User: The target is dipeptidase E from unclassified Bacillota.

Target sequence: MKINYMFSRIDRDKGFNDNQKKYIKEDIKNNMSITFIASLFDEYERNDTQVKEIINVFKNIDINFKEVHLIDNRVSKEDAYKYIEKTDIVYLMGGSPELEMKSIIEYNLFNILKDRNGITIGTSAGAMNQTDRVIYKDDFKNYELVDYQGLGFIDLNIYPHFDIDNKEYMDEVLEVSKYTRIIGLPNESFIRIKDNDIDFVGKHYFIENGVME

Starting minibinder sequence: ASKVVRAARAFVTGGLDPANRRPYTPEDREFYRQVARDPEVLAEIQRRLSLDDDDLESIHLALKEAYFEYDYAPPRPLTLEGFIRALEEAKR

A model of the two together, with the target as the first chain:
């Protein structure tokens, strides 16, 4: 059974909100295995801290994992593949969408992540990388347009941390919406796909061709 | 992560200790917007600290993470000069 969670944000300090908790407790059971994939494969302390924080978020709703793995440059490509092959849950960490996908491709994990049966969770960058096509402007590269193939679980372009009142953010969203249909997800909102049933949970916005629906 | 990237993260989050937290002020959010999203500010940081592109990108991502992922700020004012000074000290 395939289940996909595309979160805008999981608050690592305050934990799951009520809607997130409800859906997560339905689908994720105690004593499962979880494998994290880092967004920044060389940022070992960051990766360790985020894993610890996320594990604690699950613990606070009475979900404890029997096995936890973190994939970054400390793990061989062979071991990474084995962890993903056997894990109940893959967790795509937040950070840089493009750097995360480059690492997935370099580790030869794209096809197993796309084709596996199991639970996939992603936050921010990790949500974006679950879509068919990832398009955004890279502010580090002076707003260069980034456009690449994602894992292909949904035919929408996700803009996380959506803030309708931020003019600069909305200017980018409206422009990028000319290339793809966008779903804007405020921090509290998420998408759950369970087999072929898609739930859009919380406030969300659809934008296409410069028009908000 | 390099010492400079770690220092950037510590400056903007106050570390992981909950006792060091305070709510963001409008001035804190403006600091994050300027440093995370203004290419001229990023270029100035790179120049003053003689950073290679990899460290600058890691610092940029650390600032974006603080801006988007945390609801609290350290107990000190967030200023560009203070930020640069903290990174200079860490680079030693």
């Amino acid at each position: 059974m395939k289940i996909n969670y595309m979160f805008s944000r999981i608050d690592r300090d305050k934990g799951f909100n009520d809607n997130q908790k409800k859906y997560i407790k339905e689908d994720i059971k105690n004593n499962m295995s979880i494998t994290f994939i880092a967004s920044l494969f060389d940022e070992y302390e960051r990766n360790d801290t985020q894993v610890k924080e996320i594990i604690n978020v699950f613990k606070n709703i009475d979900i404890n994992f029997k096995e936890v793995h973190l994939i970054d440059n400390r793990v061989s490509k062979e071991d990474a593949y084995k962890y993903i092959e056997k894990t109940d849950i893959v967790y795509l960490m937040g950070g840089s969408p493009e750097l995360e996908m480059k690492s997935i491709i370099e580790y030869n994990l794209f096809n197993i992540l796309k084709d596996r049966n199991g639970i996939t969770i992603g936050t921010s960058a990790g949500a974006m990388n679950q879509t068919d096509r990832v398009i955004y402007k890279d502010d580090f590269k002076n707003y260069e347009l980034v456009d690449y193939q994602g894992l292909g679980f949904i035919d929408l372009n996700i803009y996380p941390h959506f803030d309708i009142d931020n003019k600069e953010y909305m200017d980018e969203v409206l422009e990028v919406s000319k290339y793809t249909r966008i779903i804007g997800l405020p921090n509290e909102s998420f998408i759950r796909i369970k087999d072929n049933d898609i739930d859009f949970v919380g406030k969300h916005y659809f934008i296409e061709n410069g028009v908000m629906e | 992560a390099s010492k400079v990237v770690r220092a950037a993260r510590a400056f903007v989050t106050g570390g992981l200790d909950p006792a060091n937290r305070r709510p963001y002020t409008p001035e804190d959010r403006e600091f994050y917007r300027q440093v995370a999203r203004d290419p001229e500010v990023l270029a100035e940081i790179q120049r003053r600290l003689s950073l290679d592109d990899d460290d600058l990108e890691s610092i940029h991502l650390a600032l974006k993470e603080a801006y988007f992922e945390y609801d609290y700020a350290p107990p000190r004012p967030l200023t560009l000069e203070g930020f640069i000074r903290a990174l200079e000290e860490a680079k030693r």

Reply: All structures and binding effects discussed here are computed, not measured.

User: What does the binder mutation S58→I do?

Reply: It is computed to be favorable. In the binder's fourth helix, serine hydrogen-bonds to target E43, whereas isoleucine rests against both E43 and L40. Covering the target's leucine is probably worth more than the lost bond. This variant becomes the template.

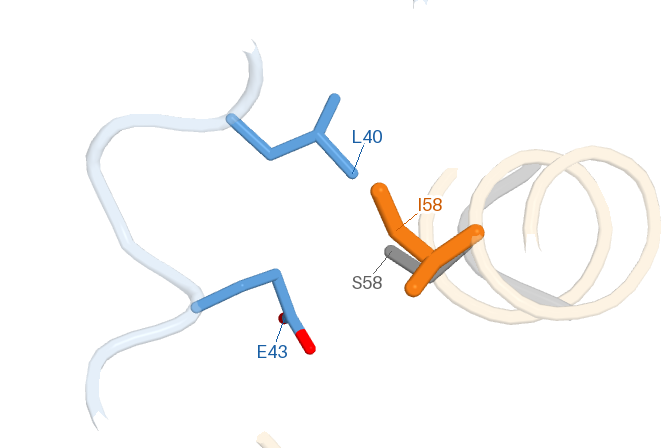
S58→I beside target L40 and E43, with the old side chain gray, the new one orange and target residues blue. Each close-up shows one of several predicted models, with close polar atoms joined by dashes; the text counts only contacts that most of the models share.

User: What about R21→W/F68→A?

Reply: Predicted binding is about the same, so the template stays. Binder loop residue 21 loses its salt bridge to target D13, and tryptophan finds no lasting partner. In the fourth helix, alanine still touches target H161, as phenylalanine does. Neither original side chain seems essential, though opposing effects could cancel.

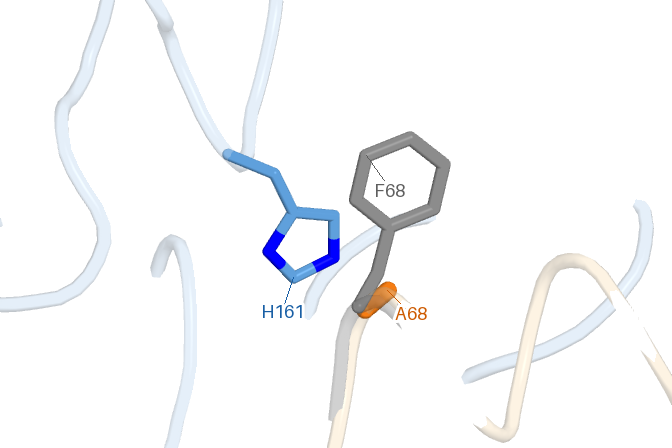
F68→A next to target H161.

User: And R9→W in the binder's first helix?

Reply: This variant is predicted to bind more tightly. The arginine forms a salt bridge with target E43 but lies against the like-charged target R46. Tryptophan keeps contact with R46, hydrogen-bonds to E43 and also reaches target L40. Relief of repulsion and added nonpolar contact probably both help. W9 joins the template.

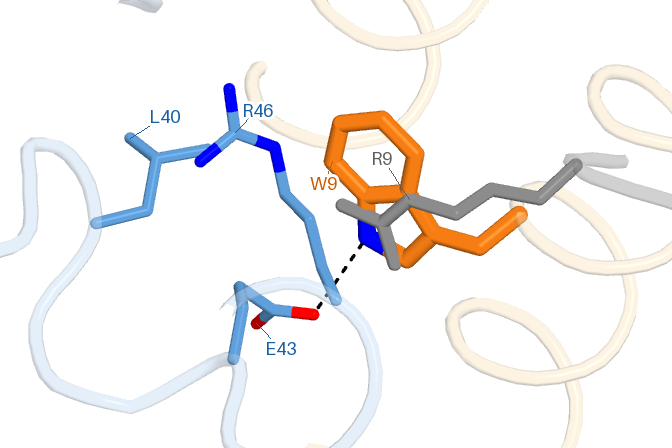
R9→W among target L40, E43 and R46.

User: How does F68→Q fare?

Reply: It is computed to be neutral, and the template keeps F68. Glutamine lies against target H161 just as phenylalanine does, which suggests that this contact needs no aromatic ring.

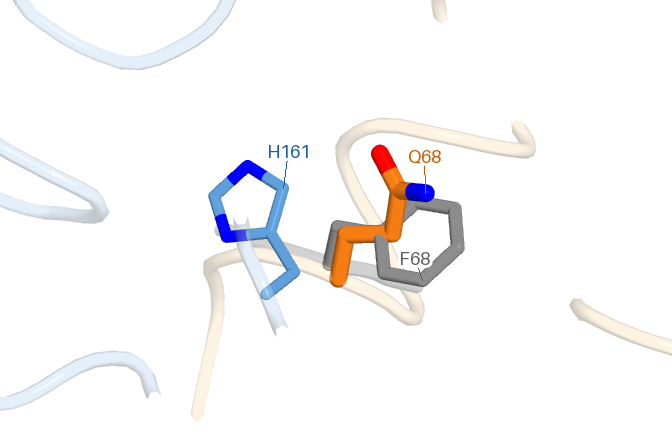
F68→Q alongside target H161.

User: What happens with A1→I/H60→F?

Reply: The pair is predicted to bind much more weakly and is dropped. At the binder's N-terminus, alanine only grazes target D42 and E43, and isoleucine makes no stable contact. In the fourth helix, histidine touches target F140, while phenylalanine touches D139 too. A nonpolar ring may suit that carboxylate poorly, and binder W9 also loses target L40 and E43, but the two mutations' effects cannot be separated.

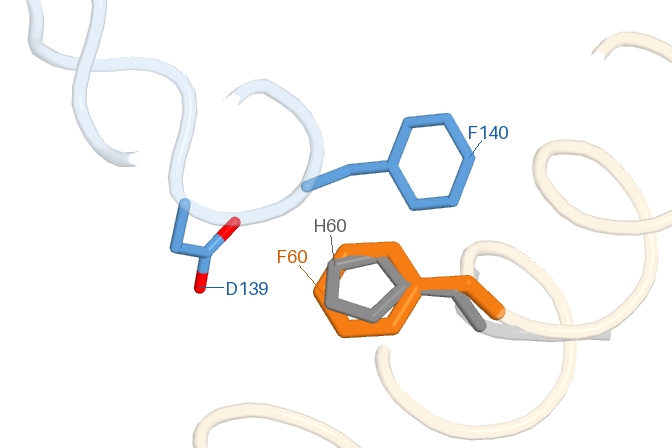
H60→F near target D139 and F140.

User: What about W9→R/Y70→G?

Reply: This combination is computed to be unfavorable, so the template stands. Restoring the binder's arginine recovers the salt bridge to target E43, but gives up L40 and puts a positive charge beside R46 again. Glycine in the loop after the fourth helix removes tyrosine's hydrogen bond to target R12. The earlier gain from W9 suggests that reversing it could account for the loss, leaving the cost of G70 uncertain.

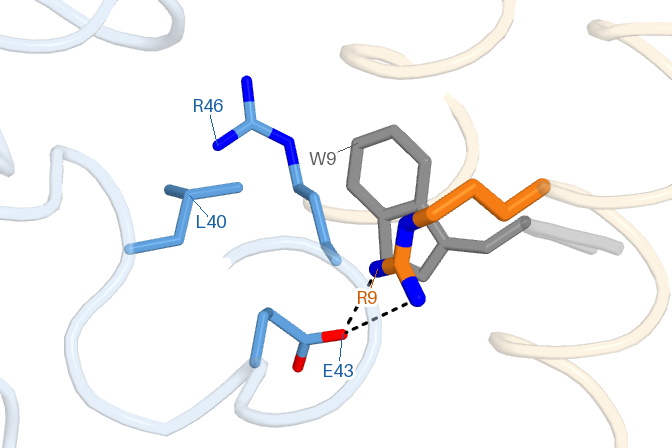
W9→R with target L40, E43 and R46.

User: How does E57→D in the fourth helix compare?

Reply: Much weaker binding is predicted, and the template keeps E57. Both acids touch target F140, and aspartate even avoids glutamate's close approach to the negative target D138. Binder W9 loses its hydrogen bond to target E43, but the contacts do not explain so large a penalty. Aspartate's poorer helix propensity may contribute.

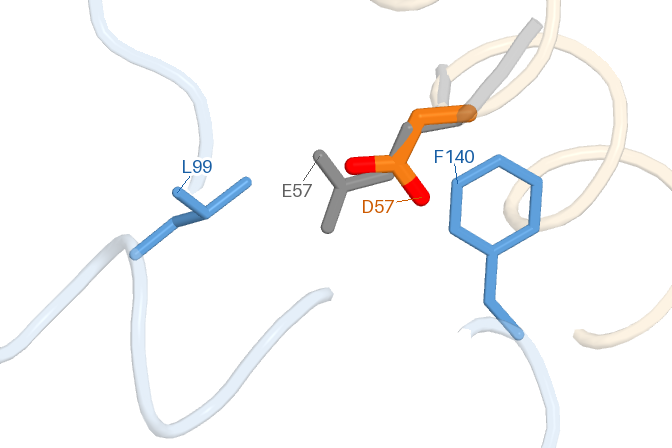
E57→D beside target L99 and F140.

User: And I58→F?

Reply: It is predicted to bind more weakly, so I58 stays. Phenylalanine keeps the contact with target L40 but loses the one with E43. The site seems to suit an aliphatic side chain better than a bulky, flat ring.

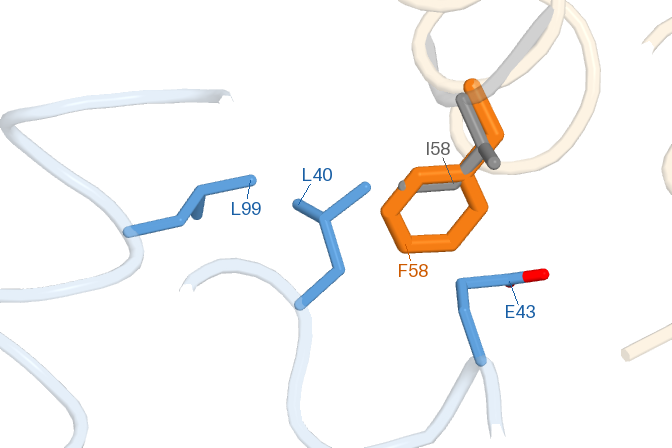
I58→F near target L40, E43 and L99.

User: What does R37→D do in the second helix?

Reply: It is computed to be strongly unfavorable and is not kept. The arginine lies against target E168, and its backbone hydrogen-bonds to target Y143. Aspartate loses both interactions and brings a negative charge near target D139 and E168, which probably repel it. Binder W9 also loses its hold on the target, suggesting a wider disturbance.

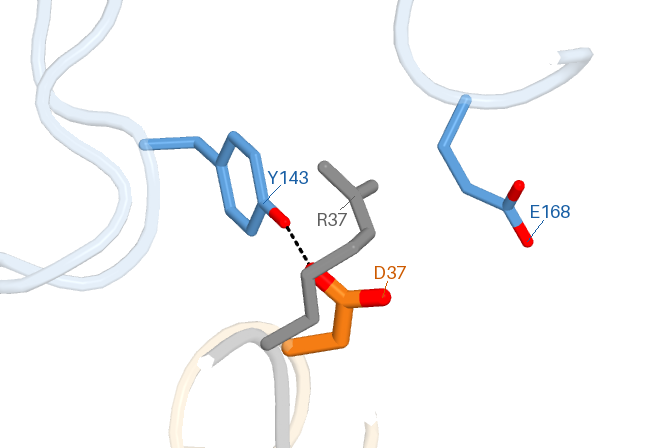
R37→D with target Y143 and E168.

User: What about I58→L/F68→L?

Reply: Predicted binding hardly changes, and neither does the template. Binder L58 touches target L40 but not E43, while binder L68 preserves the contact with target H161. Since F58 also lacks the E43 contact, its penalty may owe more to shape than to that loss.

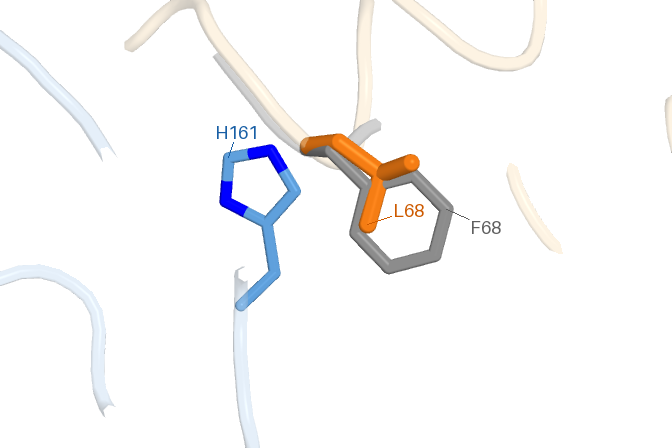
F68→L beside target H161.

User: How does E57→Y fare?

Reply: The computed effect is neutral, so E57 remains. Tyrosine keeps the contact with target F140, removes the like-charge pairing with D138, touches L99 and hydrogen-bonds to S96. The position evidently has room for a large ring, but the extra contacts bring no predicted gain.

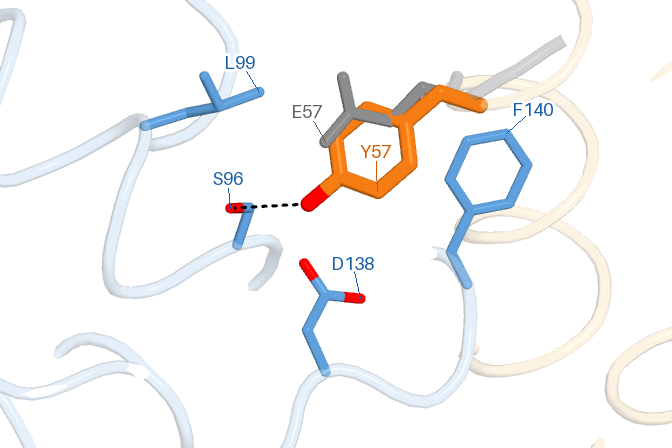
E57→Y among target S96, L99, D138 and F140.

User: And L61→V/F68→Q?

Reply: Together they are predicted to bind more tightly. In the fourth helix, valine keeps leucine's contact with target L40 but meets G95 instead of S96, and binder Q68 still touches target H161. Elsewhere, binder R33 gains a hydrogen bond to target N166, and binder R37 gains salt bridges to target D139 and E172. F68→Q alone is neutral on the same template, so valine is the likely driver, perhaps because its smaller size lets the binder settle better. Both mutations enter the template.

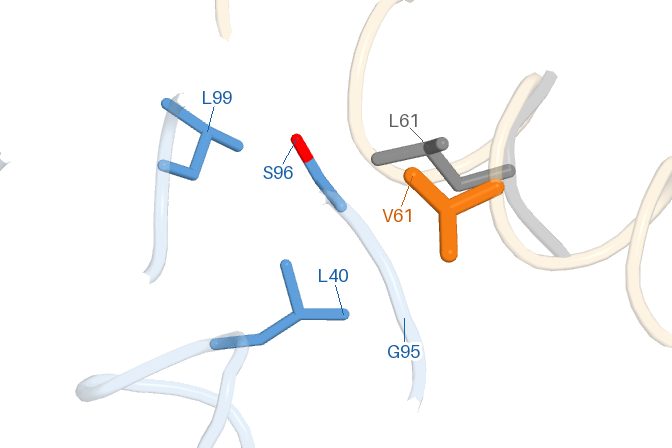
L61→V with target L40, G95, S96 and L99.

User: What happens with V5→I in the first helix?

Reply: It is computed to be highly unfavorable, and V5 stays. Valine only brushes target E43, while isoleucine presses against it. Binder W9, a helical turn away, loses its contacts with target L40, E43 and R46, so the added bulk may displace the tryptophan.

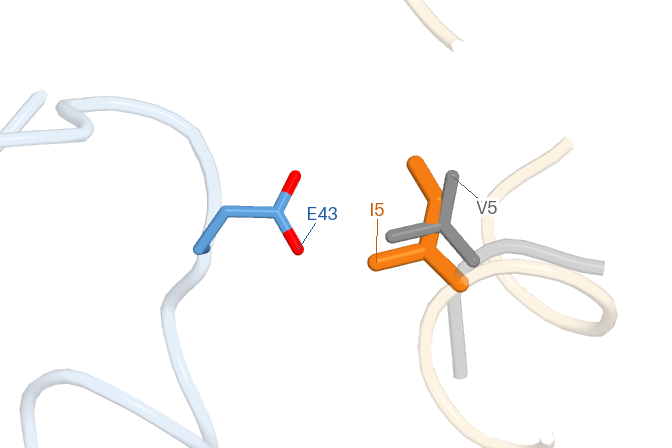
V5→I next to target E43.

User: What about E65→N in the fourth helix?

Reply: This variant is predicted to bind far more weakly and is set aside. Glutamate forms a salt bridge with target R46 and a hydrogen bond with Q50. The shorter, neutral asparagine manages only a hydrogen bond to R46, and binder E69 also loses its salt bridge to target R12. Both charge and reach may matter here.

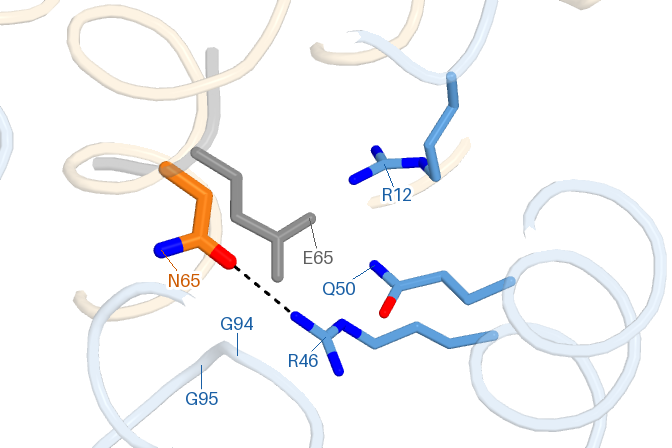
E65→N near target R12, R46, Q50, G94 and G95.

User: And E65→D/Q68→S?

Reply: The pair is computed to be unfavorable, leaving the template as it is. Aspartate keeps the salt bridge to target R46 but misses Q50. Serine stays against target H161 and adds a backbone hydrogen bond to target R9. The penalty is milder than with N65, consistent with charge helping and length still mattering, though S68 clouds the comparison.

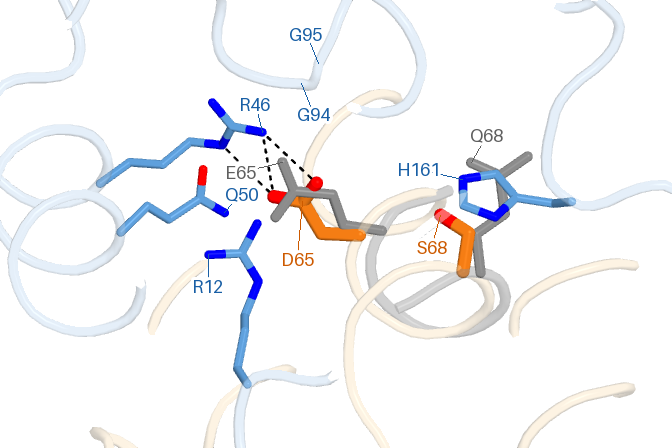
E65→D/Q68→S with target R12, R46, Q50 and H161.

User: What does E69→R do?

Reply: It is predicted to bind much more weakly, so E69 is retained. This fourth-helix glutamate forms a salt bridge with target R12 and a hydrogen bond with H161. Arginine loses both and keeps only the backbone hydrogen bond to target R9. It also sits near target R12 and R46, so repulsion probably replaces attraction.

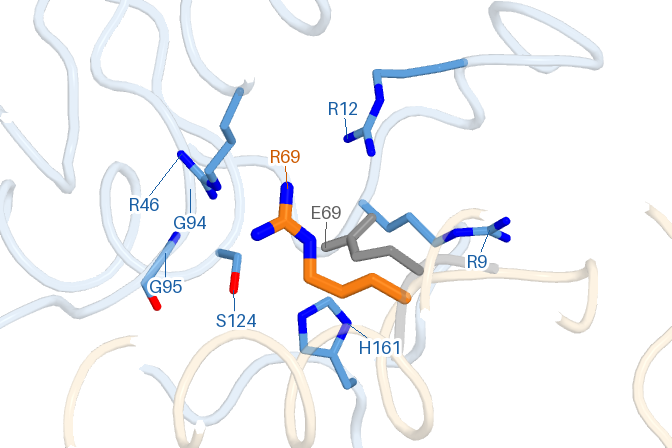
E69→R among target R9, R12, R46 and H161.

User: How about L42→E in the third helix?

Reply: The computed effect is strongly unfavorable, and L42 stays. Leucine makes only slight contact with target F140, and glutamate skims D139 and F140, which explains little. Binder W9 loses target L40 and E43, and binder R33 loses target N166. The new charge may unsettle the binder's own fold or its position near the acidic D139.

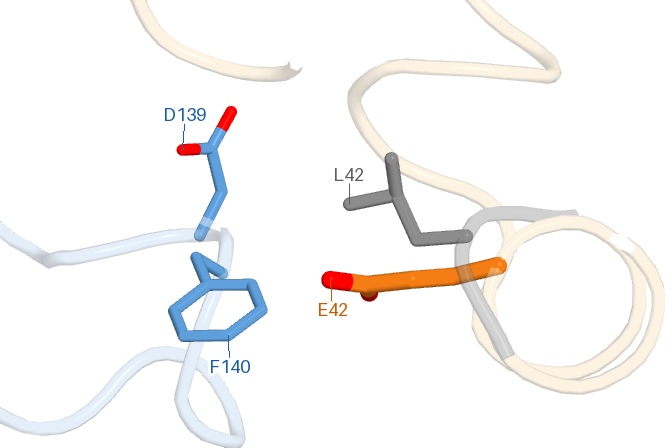
L42→E beside target D139 and F140.

User: And Y70→K?

Reply: Weaker binding is predicted, and the template keeps Y70. Tyrosine hydrogen-bonds to target R12, whereas lysine loses that bond and places a positive charge near it, a likely source of repulsion. Binder E69 also loses its hydrogen bond to target H161.

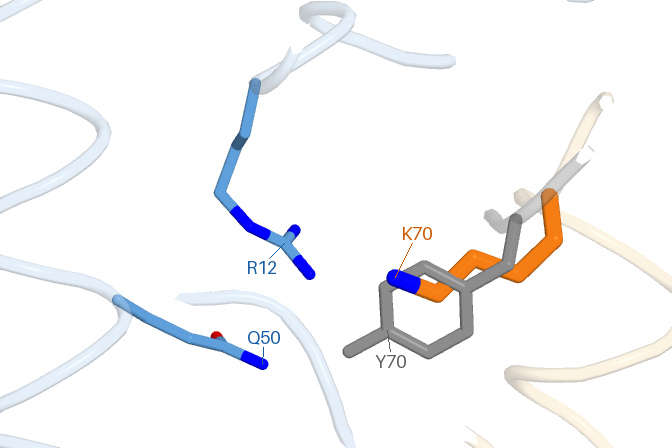
Y70→K near target R12 and Q50.

User: Which design is best overall, and what does this target want from a binder?

Reply: The best carries R9→W/S58→I/L61→V/F68→Q. It is predicted to bind far more tightly than the starting design, with a confidently modelled interface.

Final sequence: ASKVVRAAWAFVTGGLDPANRRPYTPEDREFYRQVARDPEVLAEIQRRLSLDDDDLEIIHVALKEAYQEYDYAPPRPLTLEGFIRALEEAKR

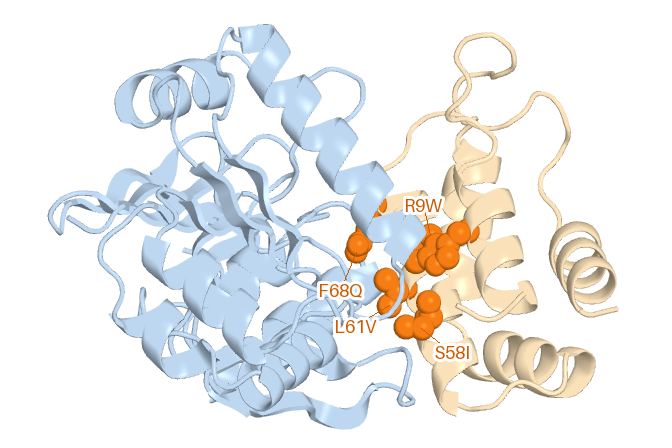
The final complex, with the target pale blue, the binder pale orange and side chains that differ from the start as orange spheres.

The predictions favor well-fitted nonpolar contact around target L40: tryptophan at binder position 9, an aliphatic residue such as isoleucine at 58, and compact valine at 61. They also favor matching the target's charged patches. Binder E65 and E69 supply long acidic side chains for target R46 and R12, with Y70 hydrogen-bonding to R12, while binder R37 supplies a positive charge for target D139 and E172. Binder H60 and E57 lie against target F140, and tyrosine does about as well at 57. Binder position 68 tolerates varied side chains against target H161.

The predictions argue against positive charge at binder positions 9, 69 and 70, acids at 37 and 42, aspartate at 57, shorter side chains at 65, and extra bulk at 5 or phenylalanine at 58. Even positions that hardly meet the target call for care, since mutations there can cost W9 its modelled contacts.